# Reshaping a minibinder against a DinB-like protein

A tyrosine stands out on one helical face of the target, a DinB-like domain-containing protein from Bacteroidota. It shares the binding site with other tyrosines, several methionines and a scattering of charged side chains. The starting design is a 65-residue minibinder that meets this face with two helices and the loop between them.

Target sequence: MTALAKPITGAYPMYFDNYISLVKGEHIYEELYQSYMDTMDLVTSLDLETLHLRYAEGKWTILDILQHIMDAERIFCYRALCFARMENVALPGFDENEYVVAGKATVRNINDMVREFSLLRASTIELFKSFTVEMLDSTGNANGKEVTPRAILFAILGHEIHHRNIIQQRYMNV

Starting binder sequence: EEEEEFFREFQRQKERFRAKAEAKYAKQKKNGSGSNGVFKSADELFDPYMLGLLVYVLLYYSEYR

Predicted starting complex, target first:
């Protein structure tokens, strides 16, 4: 497997640090594969009641969280693609709460969602493997912040880990 | 040589994941009575594992091209 270096601390928006700090990063693509498998193992072990649980008013269900993980990965992949193609236009942010409401994940079948996630993750890996070193380090602007595809790659994994930890900590304690 | 080892490891992972899916389905059937059953069969529960193996192939098979 090809080893890619983590972005240098501070070479990405501050909010990425919460995600990138969760990533070992020795073998990013193997870690992406394993993290997908860990998330899939987790969500396919849960009953319907747990999948639909909101642990407090206004909080997301596990189905909402899974949808958000995928939405974010798609948007991150789009940003990385644009910057790898030398896009000079600043890309917009997105309102994750509005997306969760509009996405209506709670009416979805978990099997369909994990199928979607597997295909998305495979696409993510192939997209990033296609980038040259120059592309990986091509700085662009997303939501007013300078970022590279390299940083986005590690943030995709860290963002998934962050949310998997939330599921384990907030939704699976009795 | 390496191609043969790849296919043996792929098959080993497939068998491992099928066993895991069967166990999860059996646990679901013991706990669920209709409305709490998320998966309708062990095969349905195995499908995500088979799709995960696609990612495994993408990562490792390229060494044998």
């Amino acid at each position: 497997m090809t080893a890619l270096a983590k972005p240098i601390t501070g070479a990405y928006p501050m909010y990425f640090d919460n995600y990138i700090s969760l990533v070992k990063g020795e073998h990013i693509y193997e870690e992406l594969y394993q993290s997908y498998m860990d998330t899939m193992d987790l969500v396919t072990s849960l009953d319907l009641e747990t999948l639909h649980l909101r642990y407090a008013e206004g909080k997301w269900t596990i189905l909402d969280i899974l949808q958000h993980i995928m939405d974010a990965e798609r948007i991150f992949c789009y940003r990385a693609l644009c910057f790898a193609r030398m896009e000079n236009v600043a890309l917009p942010g997105f309102d994750e709460n509005e997306y969760v409401v509009a996405g209506k994940a709670t009416v979805r079948n978990i099997n369909d969602m994990v199928r979607e996630f597997s295909l998305l993750r495979a696409s993510t890996i192939e997209l990033f493997k296609s980038f040259t070193v120059e592309m990986l380090d091509s700085t662009g602007n997303a939501n007013g912040k300078e970022v590279t595809p390299r940083a986005i790659l590690f943030a995709i994994l860290g963002h998934e880990i962050h949310h998997r930890n939330i599921i384990q900590q907030r939704y699976m304690n009795v | 040589e390496e191609e043969e080892e790849f296919f043996r490891e792929f098959q080993r992972q497939k068998e491992r994941f099928r066993a895991k899916a069967e166990a999860k389905y059996a646990k679901q059937k013991k706990n669920g009575s209709g409305s709490n059953g998320v998966f309708k069969s062990a095969d349905e529960l195995f499908d995500p594992y088979m799709l995960g193996l696609l990612v495994y192939v993408l990562l490792y098979y390229s060494e044998y091209r």

All structures here, and all effects of changing the sequence, come from computation rather than measurement. Each variant is built on the best design so far and compared with it, and replacements are always in the binder.

## G52S + Y60W

Both replacements lie in helix 2. G52 only grazes target Y33, Y36 and M37, while Y60 rests on target M1 and E30 and hydrogen-bonds to the latter. The pair is a predicted loss for binding and is dropped.

The variant has no reliable placement on the target, so its contacts cannot be read. Serine may crowd a close approach, or tryptophan may miss the bond that tyrosine makes, but the two effects cannot be separated.

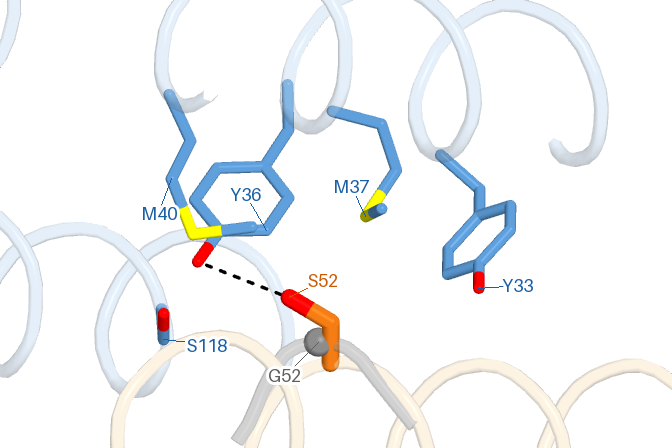
G52S beside target Y33, Y36, M37, M40 and S118, with the old side chain in gray, the new one in orange and target residues in blue. Here and below, any dashes link polar atoms that lie close in one sampled model; the text follows the consensus of the predictions, so the two can differ.

## E44R + Y49F

In helix 2, E44 leans on target N111, and Y49 lies against target M40 while hydrogen-bonding to target D41. This variant is classed as affinity-reducing in the prediction, so the starting design stays.

Its bound position is uncertain. Phenylalanine lacks the hydroxyl needed to bond with target D41, which is a plausible cost, although the charge reversal at binder position 44 could also be responsible.

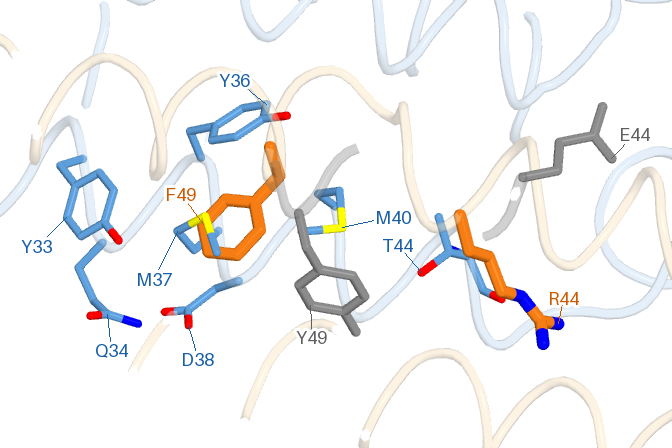
Y49F and E44R, laid onto the earlier design's pose, with target Y33, Q34, Y36, M37, D38, M40 and T44.

## F39I

F39 reaches from the binder's loop to target T44, I110 and N111. The F39I form is expected to grip the target less tightly and is set aside.

No trustworthy complex emerges. Isoleucine is still hydrophobic, so the result suggests that this spot needs the reach or flat shape of the ring as well.

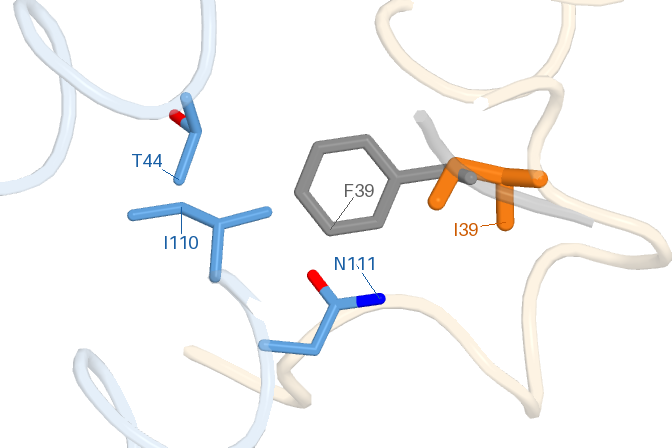
F39I with target T44, I110 and N111.

## P48L

P48, early in helix 2, sits against target M40 and V114. The P48L variant is predicted to bind the target better and becomes the best design so far.

Binder L48 keeps the contact with target V114 and trades M40 for N111 and R115. Elsewhere, binder K24 settles against target T44, and binder E44 leaves target N111. Leucine probably helps by covering the valine and the carbon portions of its polar neighbors. It also restores a backbone NH, which may suit the helix.

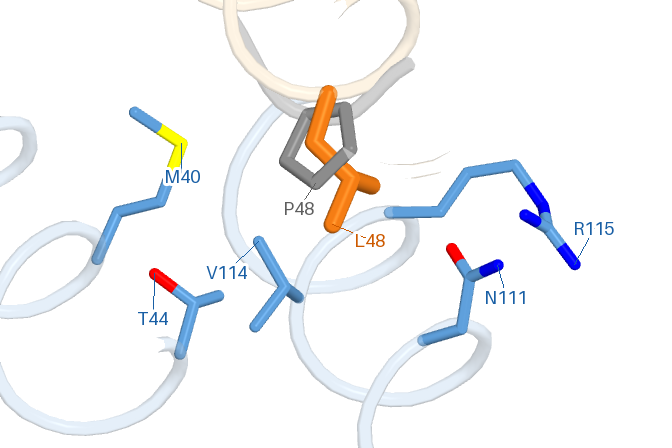
P48L with target M40, T44, N111, V114 and R115.

## V55I + L58I + S62D

These positions run along helix 2. V55 contacts target Y33 and A122, L58 now only skims target A122, E126 and K129, and S62 brushes that same lysine. Together the replacements are a computed gain for binding, and all are carried forward.

I55 keeps valine's partners and adds target Y36 and R121. I58 rests on target E126 and forms a backbone hydrogen bond with target K129, while D62 finds no lasting partner. Fuller packing beside the tyrosines is an attractive explanation, but no single replacement can take the credit.

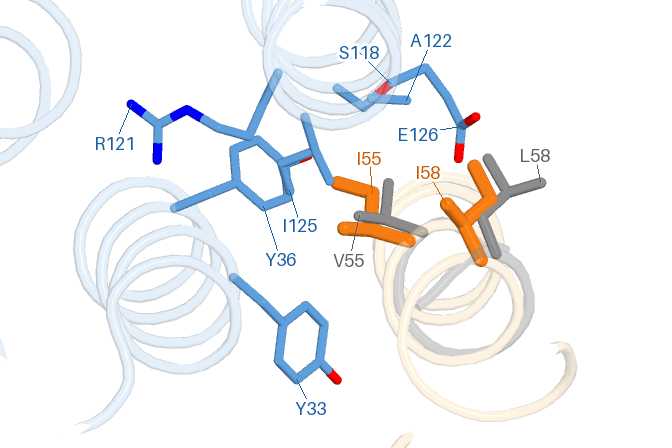
V55I and L58I with target Y33, Y36, S118, R121, A122, I125 and E126.

## K24D + L48H + L53N

K24 in helix 1 forms a salt bridge with target D41, hydrogen-bonds to its backbone and to target T44, and lies against T44 and S45. In helix 2, L48 covers target N111, V114 and R115, and L53 just reaches target Y33. The prediction classes this variant as strongly affinity-reducing, and it is discarded.

The binder has no dependable bound position. Aspartate would put a negative charge where lysine pairs with an acid, and the other replacements exchange leucines for more polar groups. Any of these could contribute.

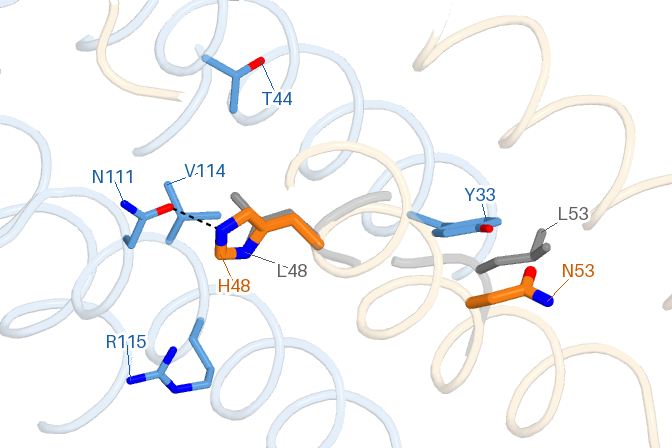
L48H and L53N with target Y33, T44, N111, V114 and R115.

## G32Y

G32 lies in the loop and has no regular contact with the target. The G32Y form is modelled as gripping the target about as tightly, so it is not adopted.

Y32 lies on target D47, and binder N36 gains a backbone-to-backbone hydrogen bond with target L48. Meanwhile binder L45 comes away from target T44. The gains and the loss may roughly cancel.

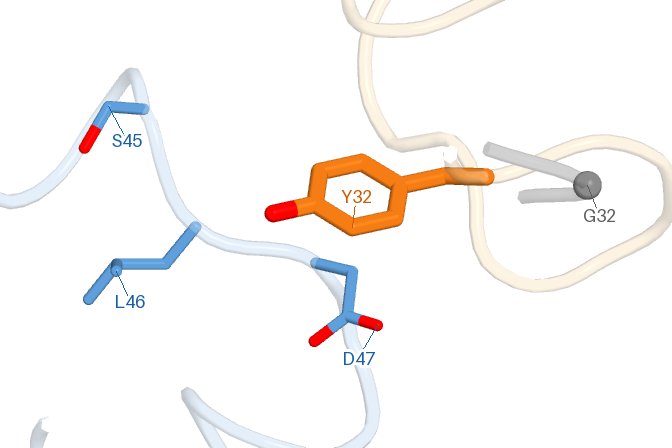
G32Y with target S45, L46 and D47.

## F39M

Methionine replaces the loop phenylalanine that covers target T44, I110 and N111. The F39M variant is predicted to bind the target worse, and F39 stays.

M39 reaches target T44 and N111 but misses I110. Binder E44 returns to target N111, while binder L48 loses target R115. A flexible chain seems to be no better a substitute for the ring than a branched one.

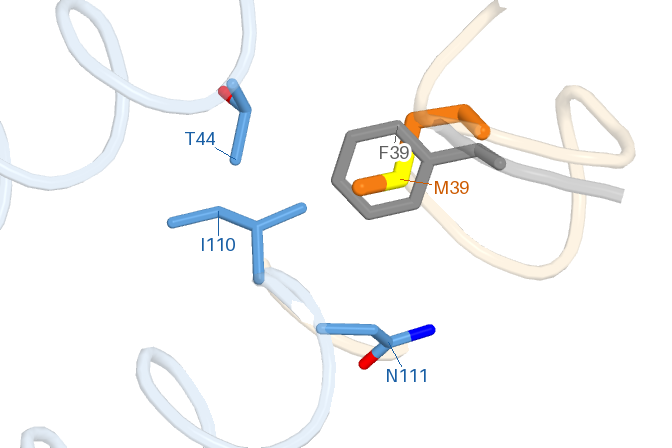
F39M with target T44, I110 and N111.

## G52W

G52 in helix 2 makes only glancing contact with target Y33, Y36 and M37. G52W is a large predicted loss for binding and is rejected.

W52 lies against target Y36, M37 and M40, hydrogen-bonds to Y36 and makes a backbone hydrogen bond with Y33. Binder L51, L54 and I58 gain contacts with target S118, A122 and I125, respectively. However, binder F17, L45 and L48 part from target M37, T44 and N111. The bulky ring probably acts as a wedge, making contacts of its own while unseating other parts of the interface.

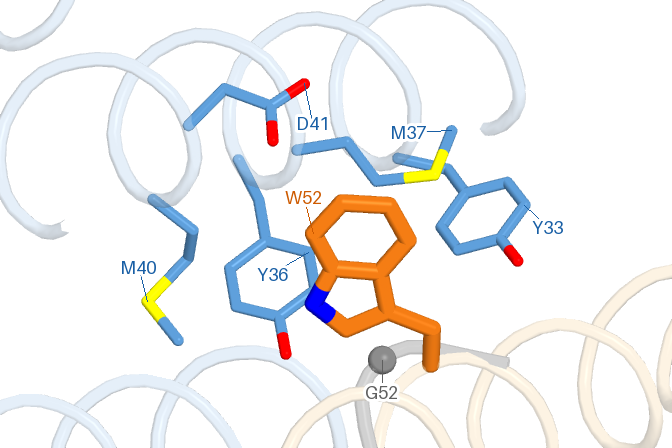
G52W with target Y33, Y36, M37, M40 and D41.

## E63L

E63, near the end of helix 2, touches target M1 and hydrogen-bonds to its backbone. The computed classification for E63L is affinity-neutral, and glutamate is retained.

L63 has no persistent partner, and binder L48 slips off target R115. The bond to the target's first residue apparently matters little, perhaps because chain ends tend to be mobile.

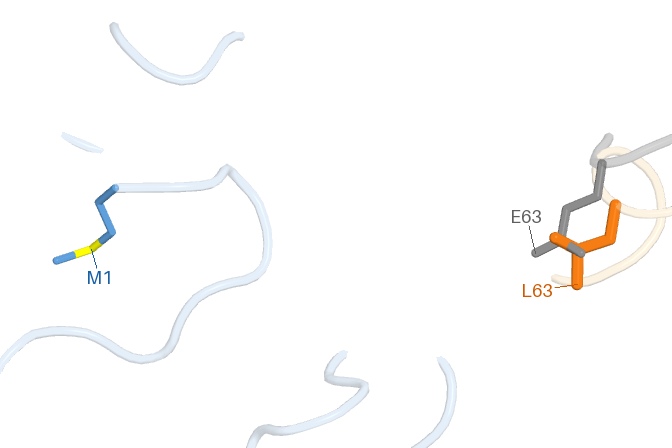
E63L with target M1.

## L59V

L59 in helix 2 sits among target Y29, Y33 and I125. The L59V form is predicted to grip the target more tightly and becomes the best design so far.

V59 keeps target Y29 and I125 and exchanges Y33 for E30. Its neighbors gain too: I55 reaches target S118, I58 meets target I125, and D62 forms a salt bridge with target K129. The shorter side chain probably lets this end of the helix settle closer.

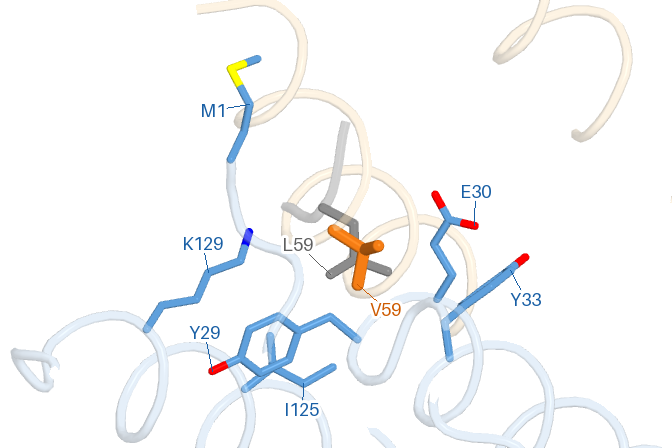
L59V with target M1, Y29, E30, Y33, I125 and K129.

## Y49N

Y49 in helix 2 now spans target M37, M40 and D41, with a hydrogen bond to the aspartate. The Y49N variant is expected to bind the target far worse and is dropped.

N49 scarcely reaches target M40, and binder L45 loses target T44. Binder E44 gains a hydrogen bond to target N111, and binder L51 meets target S118, without making up the difference. Asparagine is apparently too short to reach the acid and too small and polar to cover the methionines.

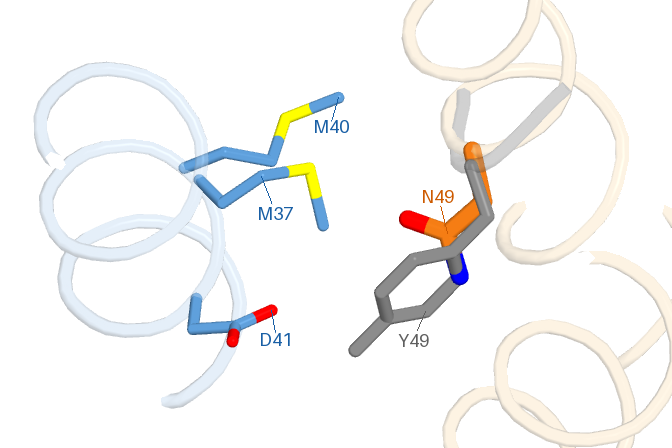
Y49N with target M37, M40 and D41.

## F39V

Valine takes the place of F39, the loop's contact with target T44, I110 and N111. F39V is a modelled loss for binding and is not kept.

V39 retains only a faint touch on target N111, which binder E44 now leans on and hydrogen-bonds to. Isoleucine, methionine and valine all fall short here, suggesting that a broad aromatic face fits this patch best.

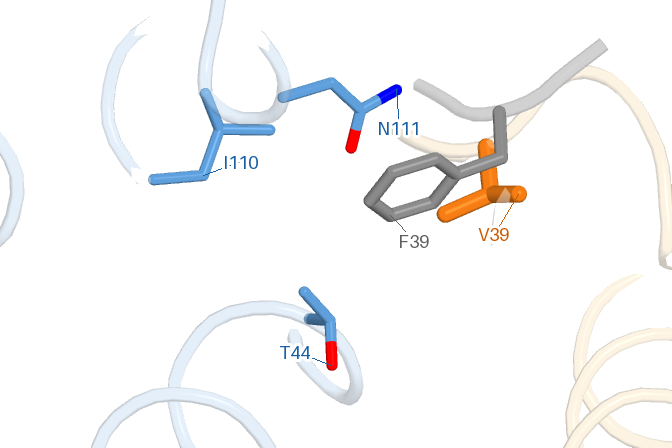
F39V with target T44, I110 and N111.

## K20Q

K20 in helix 1 forms a salt bridge with target D41. K20Q is classed as affinity-neutral by the prediction, and lysine stays.

Q20 makes no stable contact. Binder Y49 stops packing against target D41, and binder L51 picks up target S118. The bridge may be dispensable because binder K24 already pairs with the same aspartate.

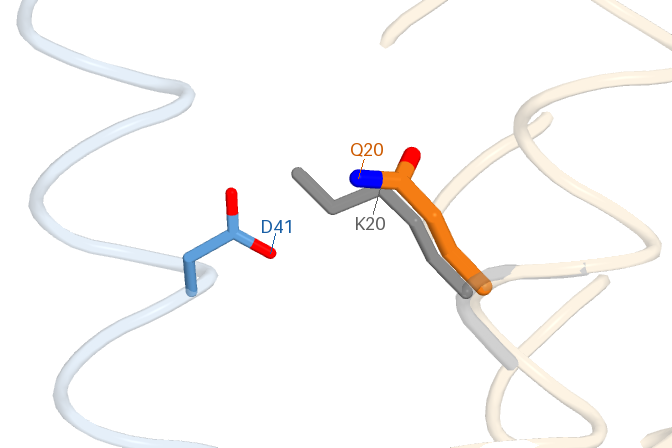
K20Q with target D41.

## L48R + Y49W + L54F

In helix 2, L48 covers target N111, V114 and R115. Y49 lies across target M37, M40 and D41 and bonds to the last, while L54 grazes target A122. This form is predicted to grip the target much less tightly and is discarded.

R48 hydrogen-bonds to the backbone of target N111 and still touches V114 and R115, but it brings its positive charge close to that of R115. W49 keeps tyrosine's packing partners without the hydrogen bond, and F54 rests on target A122. Binder K24 also shifts against target D41, losing its bond to T44 and its contact with S45. Charge repulsion and lost hydrogen bonds are both plausible causes.

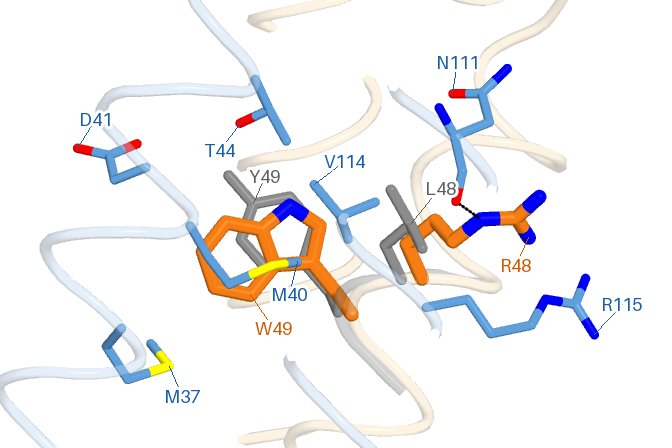
L48R and Y49W with target M37, M40, D41, T44, N111, V114 and R115.

## L54F

L54, in light contact with target A122, is now replaced alone. The L54F variant is computed to bind the target about equally, so leucine remains.

F54 sits more fully on target A122, and binder L51 meets target S118, with no evident benefit. This points to L48R, Y49W or both as the likely source of the preceding variant's large loss.

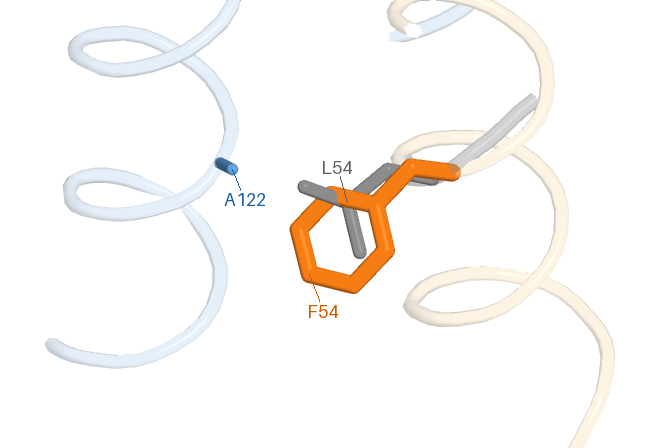
L54F with target A122.

## K20R

Arginine replaces the helix 1 lysine at position 20, a salt-bridge partner of target D41. K20R is binding-neutral in the prediction and is not carried forward.

R20 preserves the bridge, and binder L51 again touches target S118. Since keeping the charge and removing it give similar results, this position seems to contribute little.

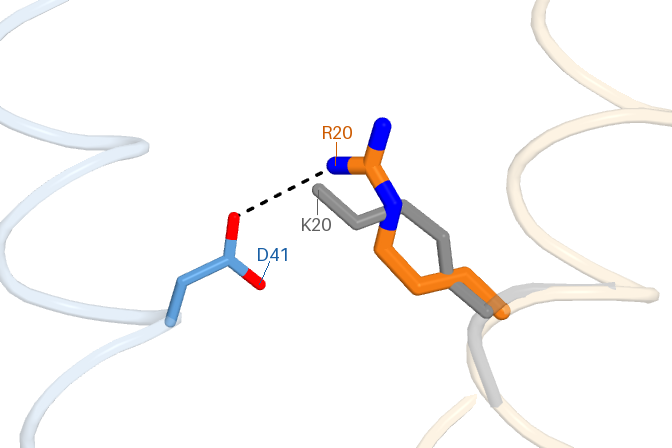
K20R with target D41.

## G32Y + Y56W

G32 in the loop has no consistent target partner, while Y56 in helix 2 lies against target Y33. The pair is classed as affinity-enhancing in the prediction, and both replacements are kept.

Y32 rests on target D47 and hydrogen-bonds to the backbone of target S45, and W56 stays on target Y33. Binder N36 gains its backbone bond with target L48, while binder K24 and L45 lose packing on target S45 and T44, respectively. G32Y alone is neutral in an earlier design, so the larger ring at position 56 may matter. Y56W is never tested alone, however, and the gain could require both.

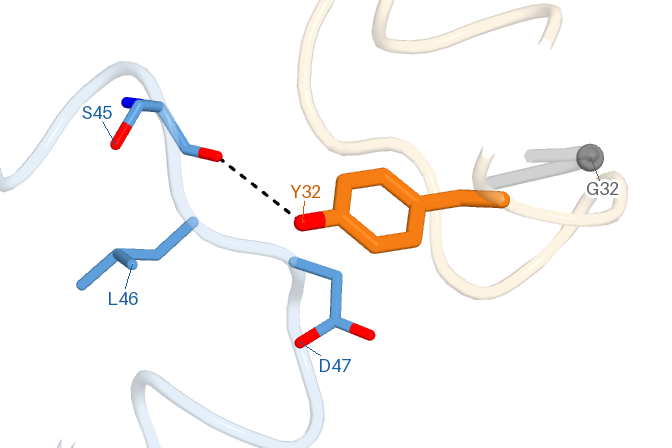
G32Y with target S45, L46 and D47.

## The resulting design

The best design overall carries G32Y + P48L + V55I + Y56W + L58I + L59V + S62D. It is predicted to bind far better than the starting design, and its interface is modelled with confidence.

Final binder sequence: EEEEEFFREFQRQKERFRAKAEAKYAKQKKNYSGSNGVFKSADELFDLYMLGLLIWVIVYYDEYR

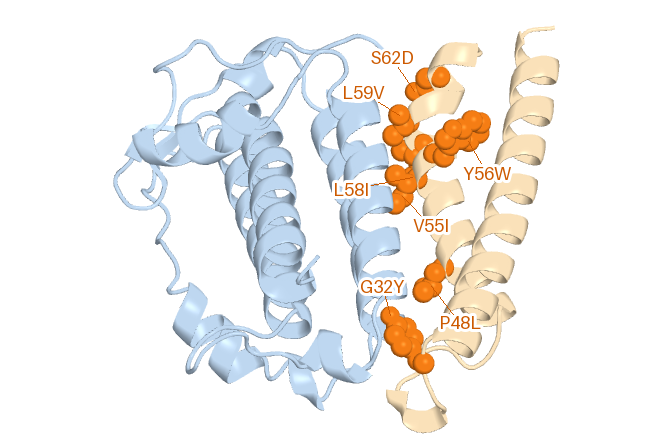
The whole final complex, with the target in pale blue, the binder in pale orange and side chains that differ from the start as orange spheres.

## What this target wants from a binder

The predictions favor a closely fitted hydrophobic face on helix 2. Leucine suits binder position 48, over target V114, and the smaller valine suits position 59, beside target Y29 and I125. Isoleucines at 55 and 58 and aspartate at 62 are favored as a group. So are tryptophan at 56, on target Y33, and tyrosine at loop position 32 as a pair.

They also favor keeping two aromatic anchors: binder F39 near target T44 and N111, and binder Y49, which covers target M37 and M40 while bonding to D41. Binder K24 appears to support that polar patch, though it is never changed alone. Binder positions 20, 54 and 63 tolerate the replacements tried without gaining from them.

The predictions argue against bulk at binder position 52, aliphatic side chains at 39 and a short polar one at 49. Less certainly, they disfavor placing like charges beside target D41 or R115. Added contacts alone do not ensure better predicted binding, and a side chain seems most useful when it lets its neighbors stay seated on the target.